A nanobody against a glyoxalase-like domain, replacement by replacement

We began with a nanobody of 117 residues that sat with its CDR3 loop laid across the strands of its target, a glyoxalase/fosfomycin resistance/dioxygenase domain-containing protein from leotiomyceta. Nothing was measured at the bench: every structure and every effect on binding came from computation.

The target: MPLDHFSVIVPAAKLDGMVEFLISSLGHLGFKEHMRPIPTVIGMGDAMPFLWLYGAEAAEGDVATTQEKLIKMQHIAFTAENAEQVRAYHAAALKAGGTCNGAPGPRPQYHPGYYGAFVLDPVCGINVEVVCHSCVGEA

The starting nanobody: EVQLVESGGGLVQTGGSLRLSCTASGSDIEDLIMGWYRQVPGTQYELVAGIDNNGKTYYEDSVKGRFTISRDNAKNTLYLQMNSLKPEDTGMYYCAGLDLQSFRFSWGQGTQVTVSS

Structure prediction before any mutation:
């Protein structure tokens, strides 16, 4: 089950240094910056952005609330071969105590064959996804 | 597929105003980091204005004070109000959005803005 895409939390003040390091060390593999939707969020990768740097700003509230917000920005997605594997992930993750963050289903807003499920883990609340990219017409 | 559809571009004189709109389908814009990008002929794409999922806004220095990004969640629409337009604002303007649940990014088709002297 290959890794599909993920996010990494970085202090916002250190984002440019991190980008420079990644390009310098991985550029020979075709790694590059693709875009910055806002100055503190950066999509990087080879042909497609698969690594998203999320810049954490200085805390302005209580520590627990800030930690919860940052943990929700942590995202890991794995590739599945078919929609049944996506549904099986979601069912198993809920049985293991996870919280549904997106039921198994098509996500045509990303592309026509995108079929995904999202669960927040019961330990840290990290957003874990399983996605099938070839699931056109699945329910 | 996700669709972001821009409108409101056109030809305008220096000092004039335009309002760009971007209507999303397939996703709620309140769950997105959204922005407007422009491409001036012969140049790279650049972020003009952005708005995060908490409503915080970001602007390129050259448009700050002249452009205003906003959104209407009920209409699922992102706006760019462009005032005091200059010839250097001429370009193709794109709406774009990043879904923070999935970290998947979508682009609109673009709308042309032309500012004549």
């Amino acid at each position: 089950m290959p890794l599909d895409h993920f996010s990494v939390i970085v202090p916002a003040a250190k984002l440019d240094g991190m980008v420079e390091f990644l390009i310098s060390s991985l550029g020979h593999l075709g790694f590059k910056e693709h875009m910055r939707p806002i100055p503190t969020v950066i999509g990087m990768g080879d042909a497609m952005p698969f690594l998203w740097l999320y810049g954490a700003e200085a805390a302005e509230g209580d520590v627990a609330t800030t930690q919860e917000k940052l943990i929700k920005m942590q995202h890991i997605a794995f590739t599945a071969e078919n929609a049944e594997q996506v549904r099986a992930y979601h069912a198993a993750a809920l049985k293991a105590g996870g919280t549904c963050n997106g039921a198994p289903g098509p996500r045509p807003q990303y592309h026509p064959g995108y079929y995904g499920a999202f669960v927040l883990d019961p330990v840290c609340g990290i957003n874990v996804e399983v996605v099938c990219h070839s699931c056109v017409g699945e329910a | 597929e996700v669709q972001l559809v821009e409108s409101g571009g056109g030809l305008v004189q220096t000092g004039g105003s335009l309002r760009l709109s971007c209507t999303a389908s397939g996703s709620d814009i309140e769950d997105l980091i959204m922005g407007w990008y422009r491409q001036v002929p012969g140049t790279q794409y650049e972020l003009v204005a952005g708005i995060d999922n908490n409503g915080k806004t970001y602007y390129e220095d050259s448009v700050k004070g002249r452009f205003t990004i906003s959104r209407d969640n009920a209409k699922n629409t992102l706006y760019l109000q462009m005032n005091s337009l200059k010839p250097e604002d001429t370009g193709m303007y794109y709406c774009a959005g990043l879904d923070l649940q999935s970290f998947r990014f979508s682009w609109g088709q673009g709308t042309q803005v032309t500012v004549s002297s």

Numbering ran straight along each chain, with no antibody scheme. In CDR3, F103 rested on target S7, W52 and H75, while D99, S102 and R104 gathered around target Y110. To one side, the binder's I33 and Y58 leaned on the target loop running from P37 to P39. Each mutant was built on the best design so far, which I'll call the parent, and compared with it.

We started in CDR2 with D52L, at an aspartate that only grazed target I38. The mutant ranked far worse and was dropped. No reliable pose emerged, so there were no new contacts to explain the loss. Perhaps the small polar side chain had helped CDR2 hold its shape.

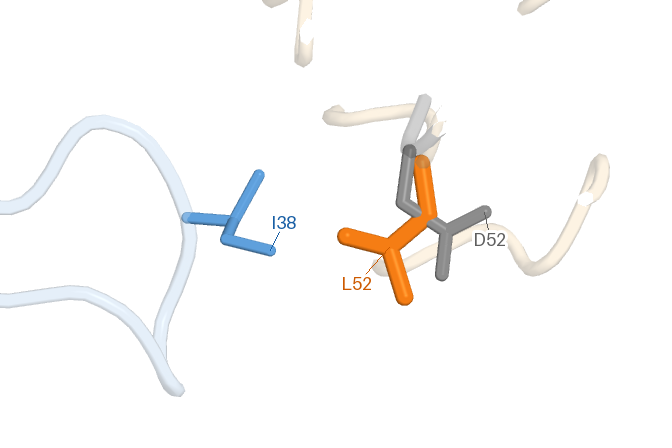
D52L beside target I38, with the old side chain in gray, the new one in orange and the target in blue. Throughout, dashed lines are the polar contacts of just the one model drawn; the discussion ignores those that don't recur across predictions.

Next came R104H. The arginine lay against target H5, Y110 and Y114 and hydrogen-bonded to the backbone of target P49. The prediction was essentially level, and the parent stayed. Histidine touched only target Y110, adding a hydrogen bond to its backbone, while the binder's L47 reached target P39. Those gains may have offset the shorter reach.

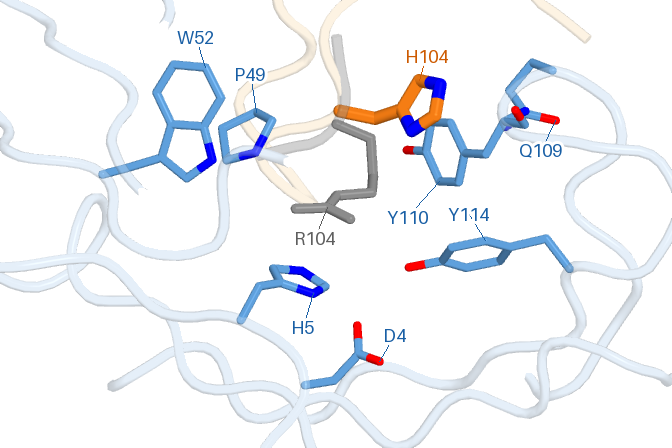
R104H among target H5, P49, Y110 and Y114.

Y58D replaced a CDR2 tyrosine that covered target I38 and P39. This was expected to reduce affinity and was not kept. Aspartate held on to P39 alone, and the binder's D99 stopped packing against target Y110. A short, charged group was probably a poor cover for that nonpolar stretch of loop.

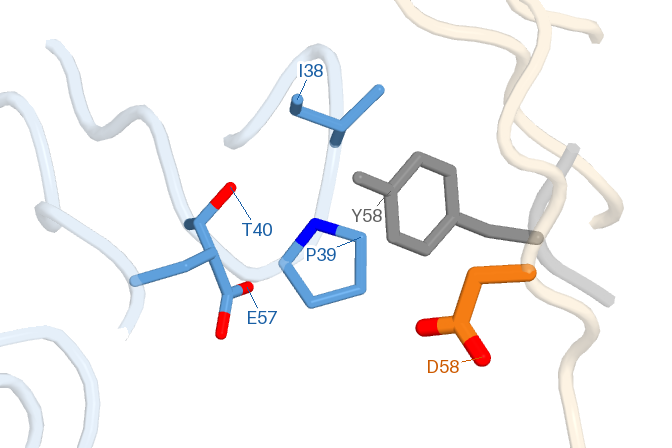
Y58D with target I38, P39, T40 and E57.

S27Y+Q101R changed two loops together. In CDR1, S27 brushed target Q109. In CDR3, Q101 made backbone hydrogen bonds to target H75 and N127, bonded to the backbone of target N101 and lay on target F118. The pair came out ahead in the prediction and became the parent. Arginine kept all of this and added packing against target N101, despite the nearby positive charge of target R107, while Y27 still only brushed Q109. The longer side chain at 101 may have helped, but neither replacement was tried alone.

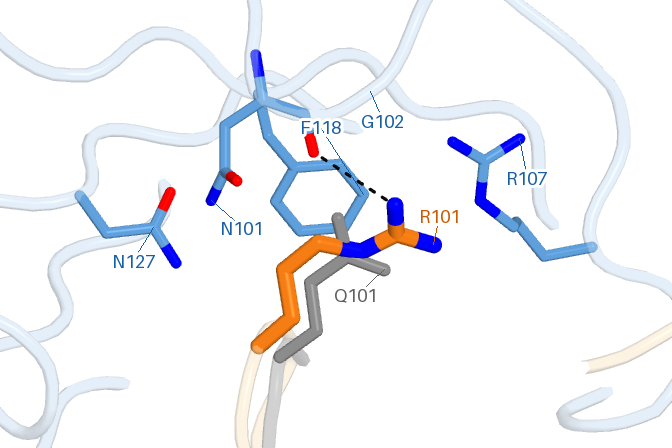
Q101R with target N101, R107, F118 and N127.

Then came L98R, at a CDR3 leucine that touched target P37 and W52. It underperformed badly in silico and was discarded. The complex could not be placed with confidence, so I can only infer that a charge was unwelcome against those two rings.

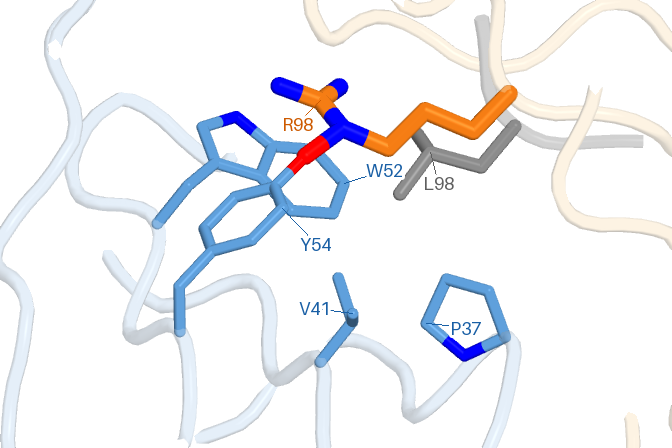
L98R with target P37, V41, W52 and Y54.

L98M revisited that leucine and its contacts with target P37 and W52. This replacement was expected to enhance affinity, and it was carried forward. Methionine kept both partners. Elsewhere the binder's F105 gained packing on target W52, and its S106 on target Q109, though F103 lost a backbone hydrogen bond to W52. A flexible side chain that stayed nonpolar may have let the loop settle more comfortably.

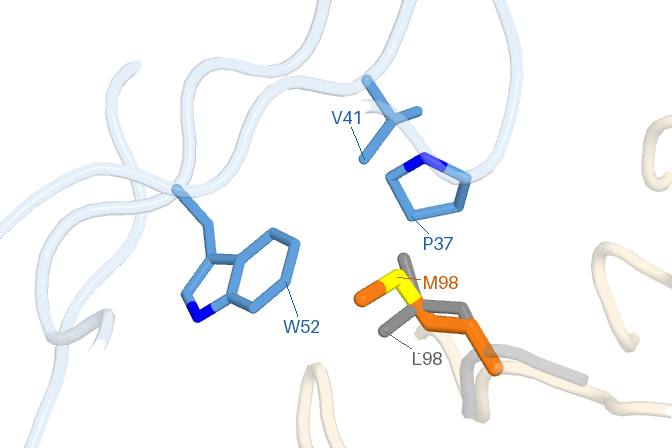
L98M with target P37, V41 and W52.

D52E+F103E put glutamate at two sites. D52 had been skimming target I38, while F103 by now touched target S7, W52, Y54, M73 and H75. The mutant came out far behind in the prediction, leaving the parent in place. E52 packed against I38, and E103 met target H5, W52 and H75 and hydrogen-bonded to target Y54. However, neither position 103 nor its neighbour L100 reached target M73 any longer. Placing a charge in that largely aromatic pocket was a plausible cost, although D52E could have contributed.

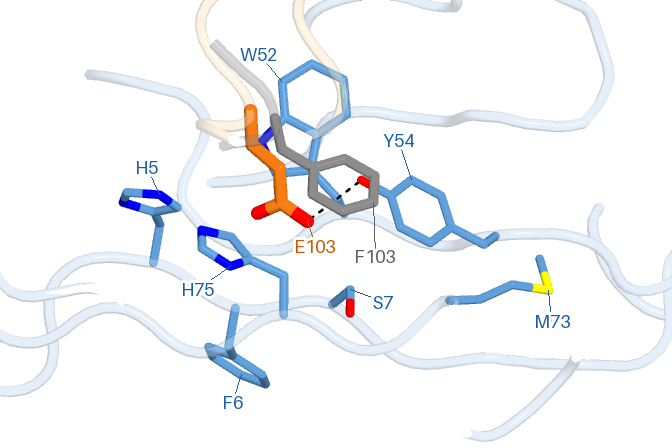
F103E among target H5, S7, W52, Y54, M73 and H75.

F103S changed that same phenylalanine on its own, removing the ring from the pocket around target W52. It ranked far worse and was set aside. Serine still touched W52, bonded to it through the backbone and hydrogen-bonded to target Y54. Yet the binder's L100 left target M73, and its F105 left W52. Apparently new hydrogen bonds could not make up for a ring that filled the pocket and steadied its neighbours.

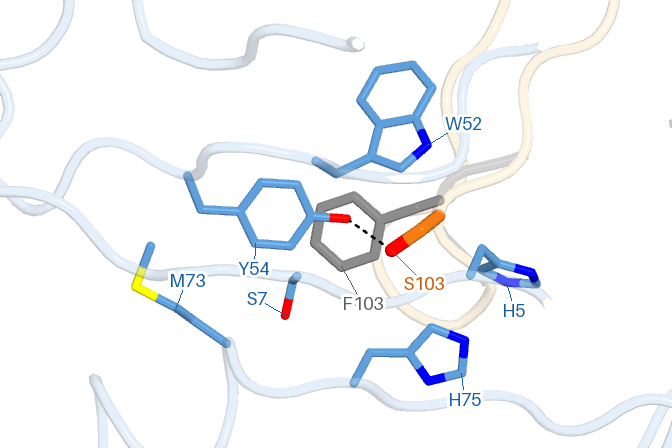
F103S among target S7, W52, Y54, M73 and H75.

In I33V+Y58H, the CDR1 isoleucine had rested on target I38 and V41, and the tyrosine on target I38 and P39. A large reduction in affinity was predicted, so neither was kept. Valine touched target P37 and I38, and histidine only P39. Two smaller side chains probably covered this loop less well, and a new salt bridge from the binder's R104 to target D4 did not rescue the pair.

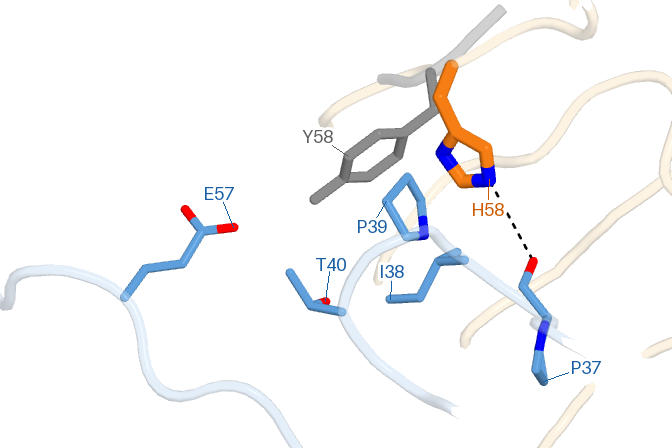
Y58H beside target P37, I38, P39 and T40.

D99F replaced a CDR3 aspartate that lay against target Y110 and hydrogen-bonded to it. The mutant outperformed the parent in silico and took its place. Phenylalanine gave up the hydrogen bond but spread over target Q109 and Y110, and the binder's V2 reached target P108. Broader packing on this loop seemingly outweighed the losses, which included the contacts of I33 with target V41 and of M98 with target P37.

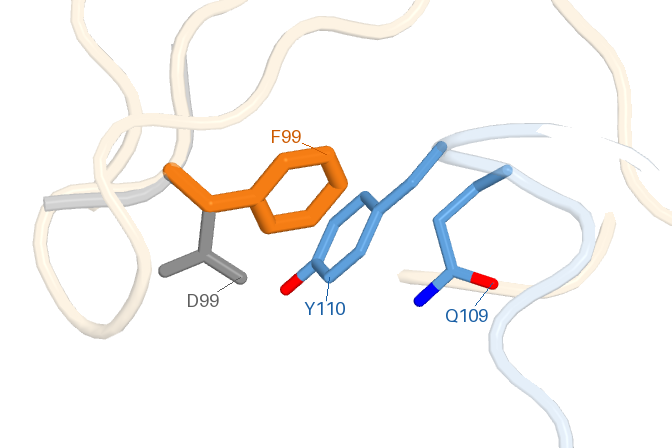
D99F with target Q109 and Y110.

S102T added a methyl group to a serine that touched target Y110 and F118, hydrogen-bonded to Y110 and made a backbone bond to target H5. It ranked worse, and serine stayed. Threonine made the same contacts, so they offered little explanation. The salt bridge between the binder's K56 and target E57 disappeared, which might mean that the extra bulk shifted the pose.

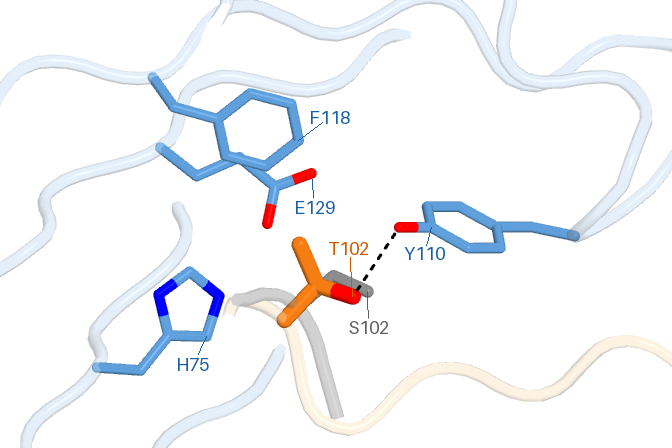
S102T with target H75, Y110, F118 and E129.

Y58N+F103M exchanged two aromatic residues, one lying on target I38 and P39 and the other in the pocket by target W52. In the prediction this mutant fell far behind, and it was dropped. Asparagine kept both loop contacts, and methionine kept the pocket contacts except target M73. The binder's Y37 also lost its hold on target P37, and its K56 on target E57. Flat rings may have fitted these surfaces better, but the blame could not be divided.

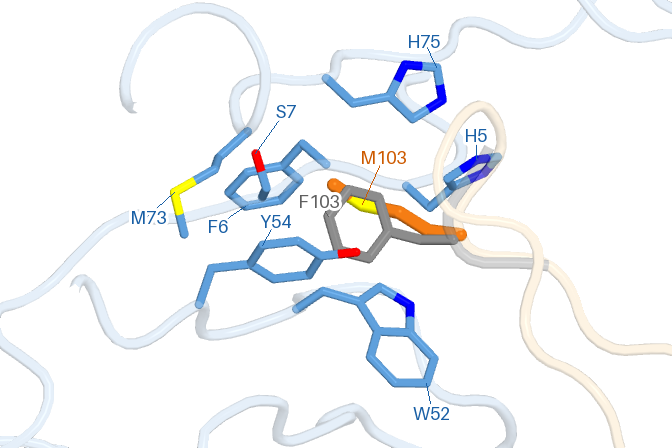
F103M among target S7, W52, Y54, M73 and H75.

N53S shortened a CDR2 asparagine that made only glancing contact with target Y54. The ranking hardly moved, and the parent was retained. Serine found no lasting partner, which suggested that this position contributed little to the interface.

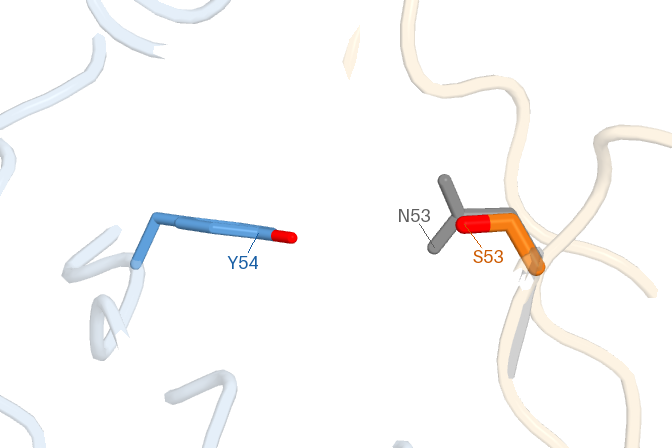
N53S near target Y54.

With N54Y+F99Y, the binder's N54 had been just within reach of target K69, and its F99 lay across target Q109 and Y110. The pair underperformed by a wide margin in silico and went no further. The new tyrosine at 54 merely grazed the target's own Y54, and Y99 kept both partners. The binder's V2 lost target P108, and its F105 lost target W52. These modest changes did not reveal whether the bulk in CDR2 or the added hydroxyl was responsible.

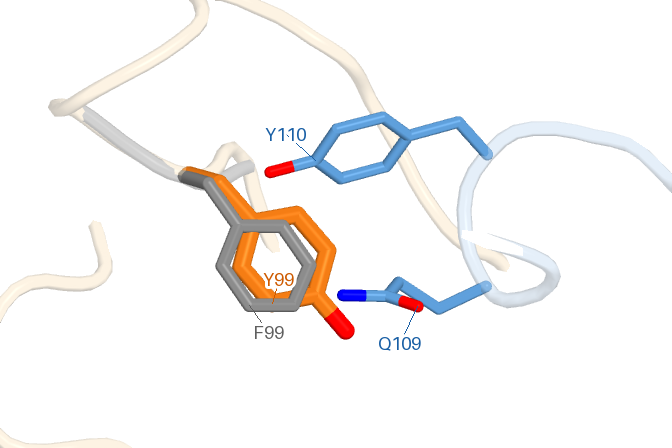
F99Y with target Q109 and Y110.

G50D+S106R introduced two charges. In CDR2, G50 scarcely met target I38, while in CDR3, S106 rested on target Q109 and bonded to its backbone. The mutant was expected to reduce affinity sharply and was rejected. Aspartate pressed against I38, and arginine bonded to the backbones of target P108 and Q109. Meanwhile the binder's Y58 lost I38, its R101 lost the bond to target H75, and its F105 left target W52. A carboxylate crowding an isoleucine seemed a likely problem, though it was never tested separately.

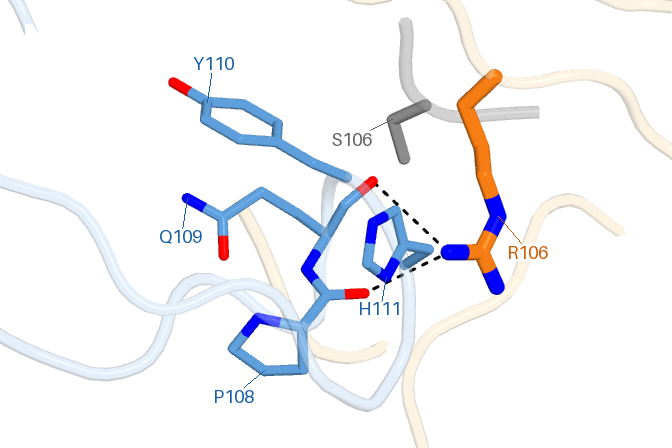
S106R beside target P108, Q109, Y110 and H111.

F103Y+F105M altered the ring in the pocket by target W52 along with a second ring that covered target M35, P37 and W52. Predicted affinity was about unchanged, and the parent stood. Tyrosine kept most of the pocket, losing target Y54 but hydrogen-bonding to the backbone of target M73. M105 held M35 and P37 without W52. Keeping a ring at 103 and a nonpolar group at 105 probably preserved the fit, although opposing effects could have cancelled.

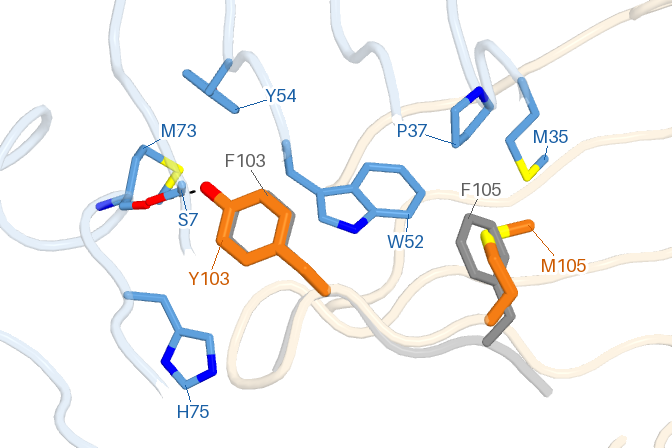
F103Y+F105M with target S7, M35, P37, W52, Y54, M73 and H75.

R104H then came up again, in a parent whose arginine lay against target H5, Y110 and Y114. Here it ranked worse, and arginine remained. Histidine once more touched only Y110 and bonded to its backbone, but now the binder's F105 lost target W52 and its S106 lost target Q109. The cost of the shorter side chain apparently depended on the surrounding residues.

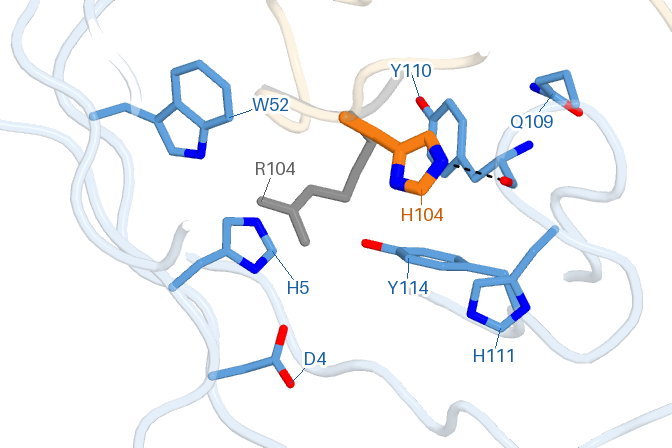
R104H among target H5, W52, Q109, Y110 and Y114.

The best design overall was therefore S27Y+L98M+D99F+Q101R. It ranked far better than the starting nanobody, and its interface was modelled with confidence.

Its sequence: EVQLVESGGGLVQTGGSLRLSCTASGYDIEDLIMGWYRQVPGTQYELVAGIDNNGKTYYEDSVKGRFTISRDNAKNTLYLQMNSLKPEDTGMYYCAGMFLRSFRFSWGQGTQVTVSS

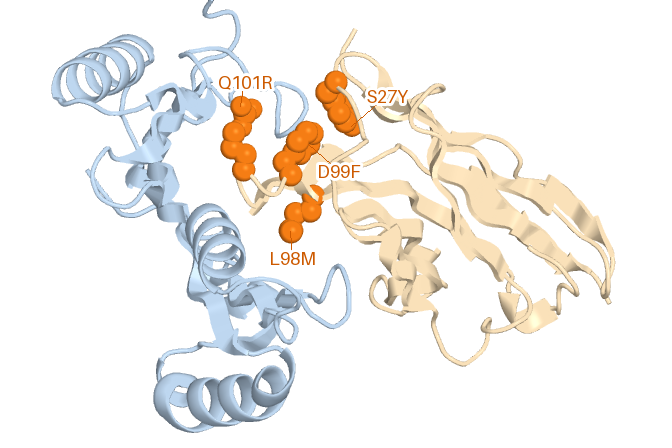
The final complex, with the target in pale blue, the binder in pale orange and the side chains that differ from the start as orange spheres.

So what did this target want? The predictions favored an interface carried by CDR3, with an aromatic ring at 103 in the pocket formed by target S7, W52, Y54, M73 and H75. They favored flexible, nonpolar methionine at 98 beside W52, and phenylalanine at 99 across target Q109 and Y110. Around Y110, small serine was preferred at 102 and, in the later parent, long arginine at 104. Arginine at 101 and tyrosine at 27 were favored as a pair. Outside CDR3, the best design kept I33 and Y58 against the target's I38 loop, and every mutant that replaced Y58 fell behind.

The predictions argued against arginine at 98, serine at 103, threonine at 102, aspartate at 58 and leucine at 52, and, less cleanly, against acidic groups at 50 or 103. On the nonpolar parts of this surface, they generally favored keeping well-fitted packing over trading it for charges or extra hydrogen bonds.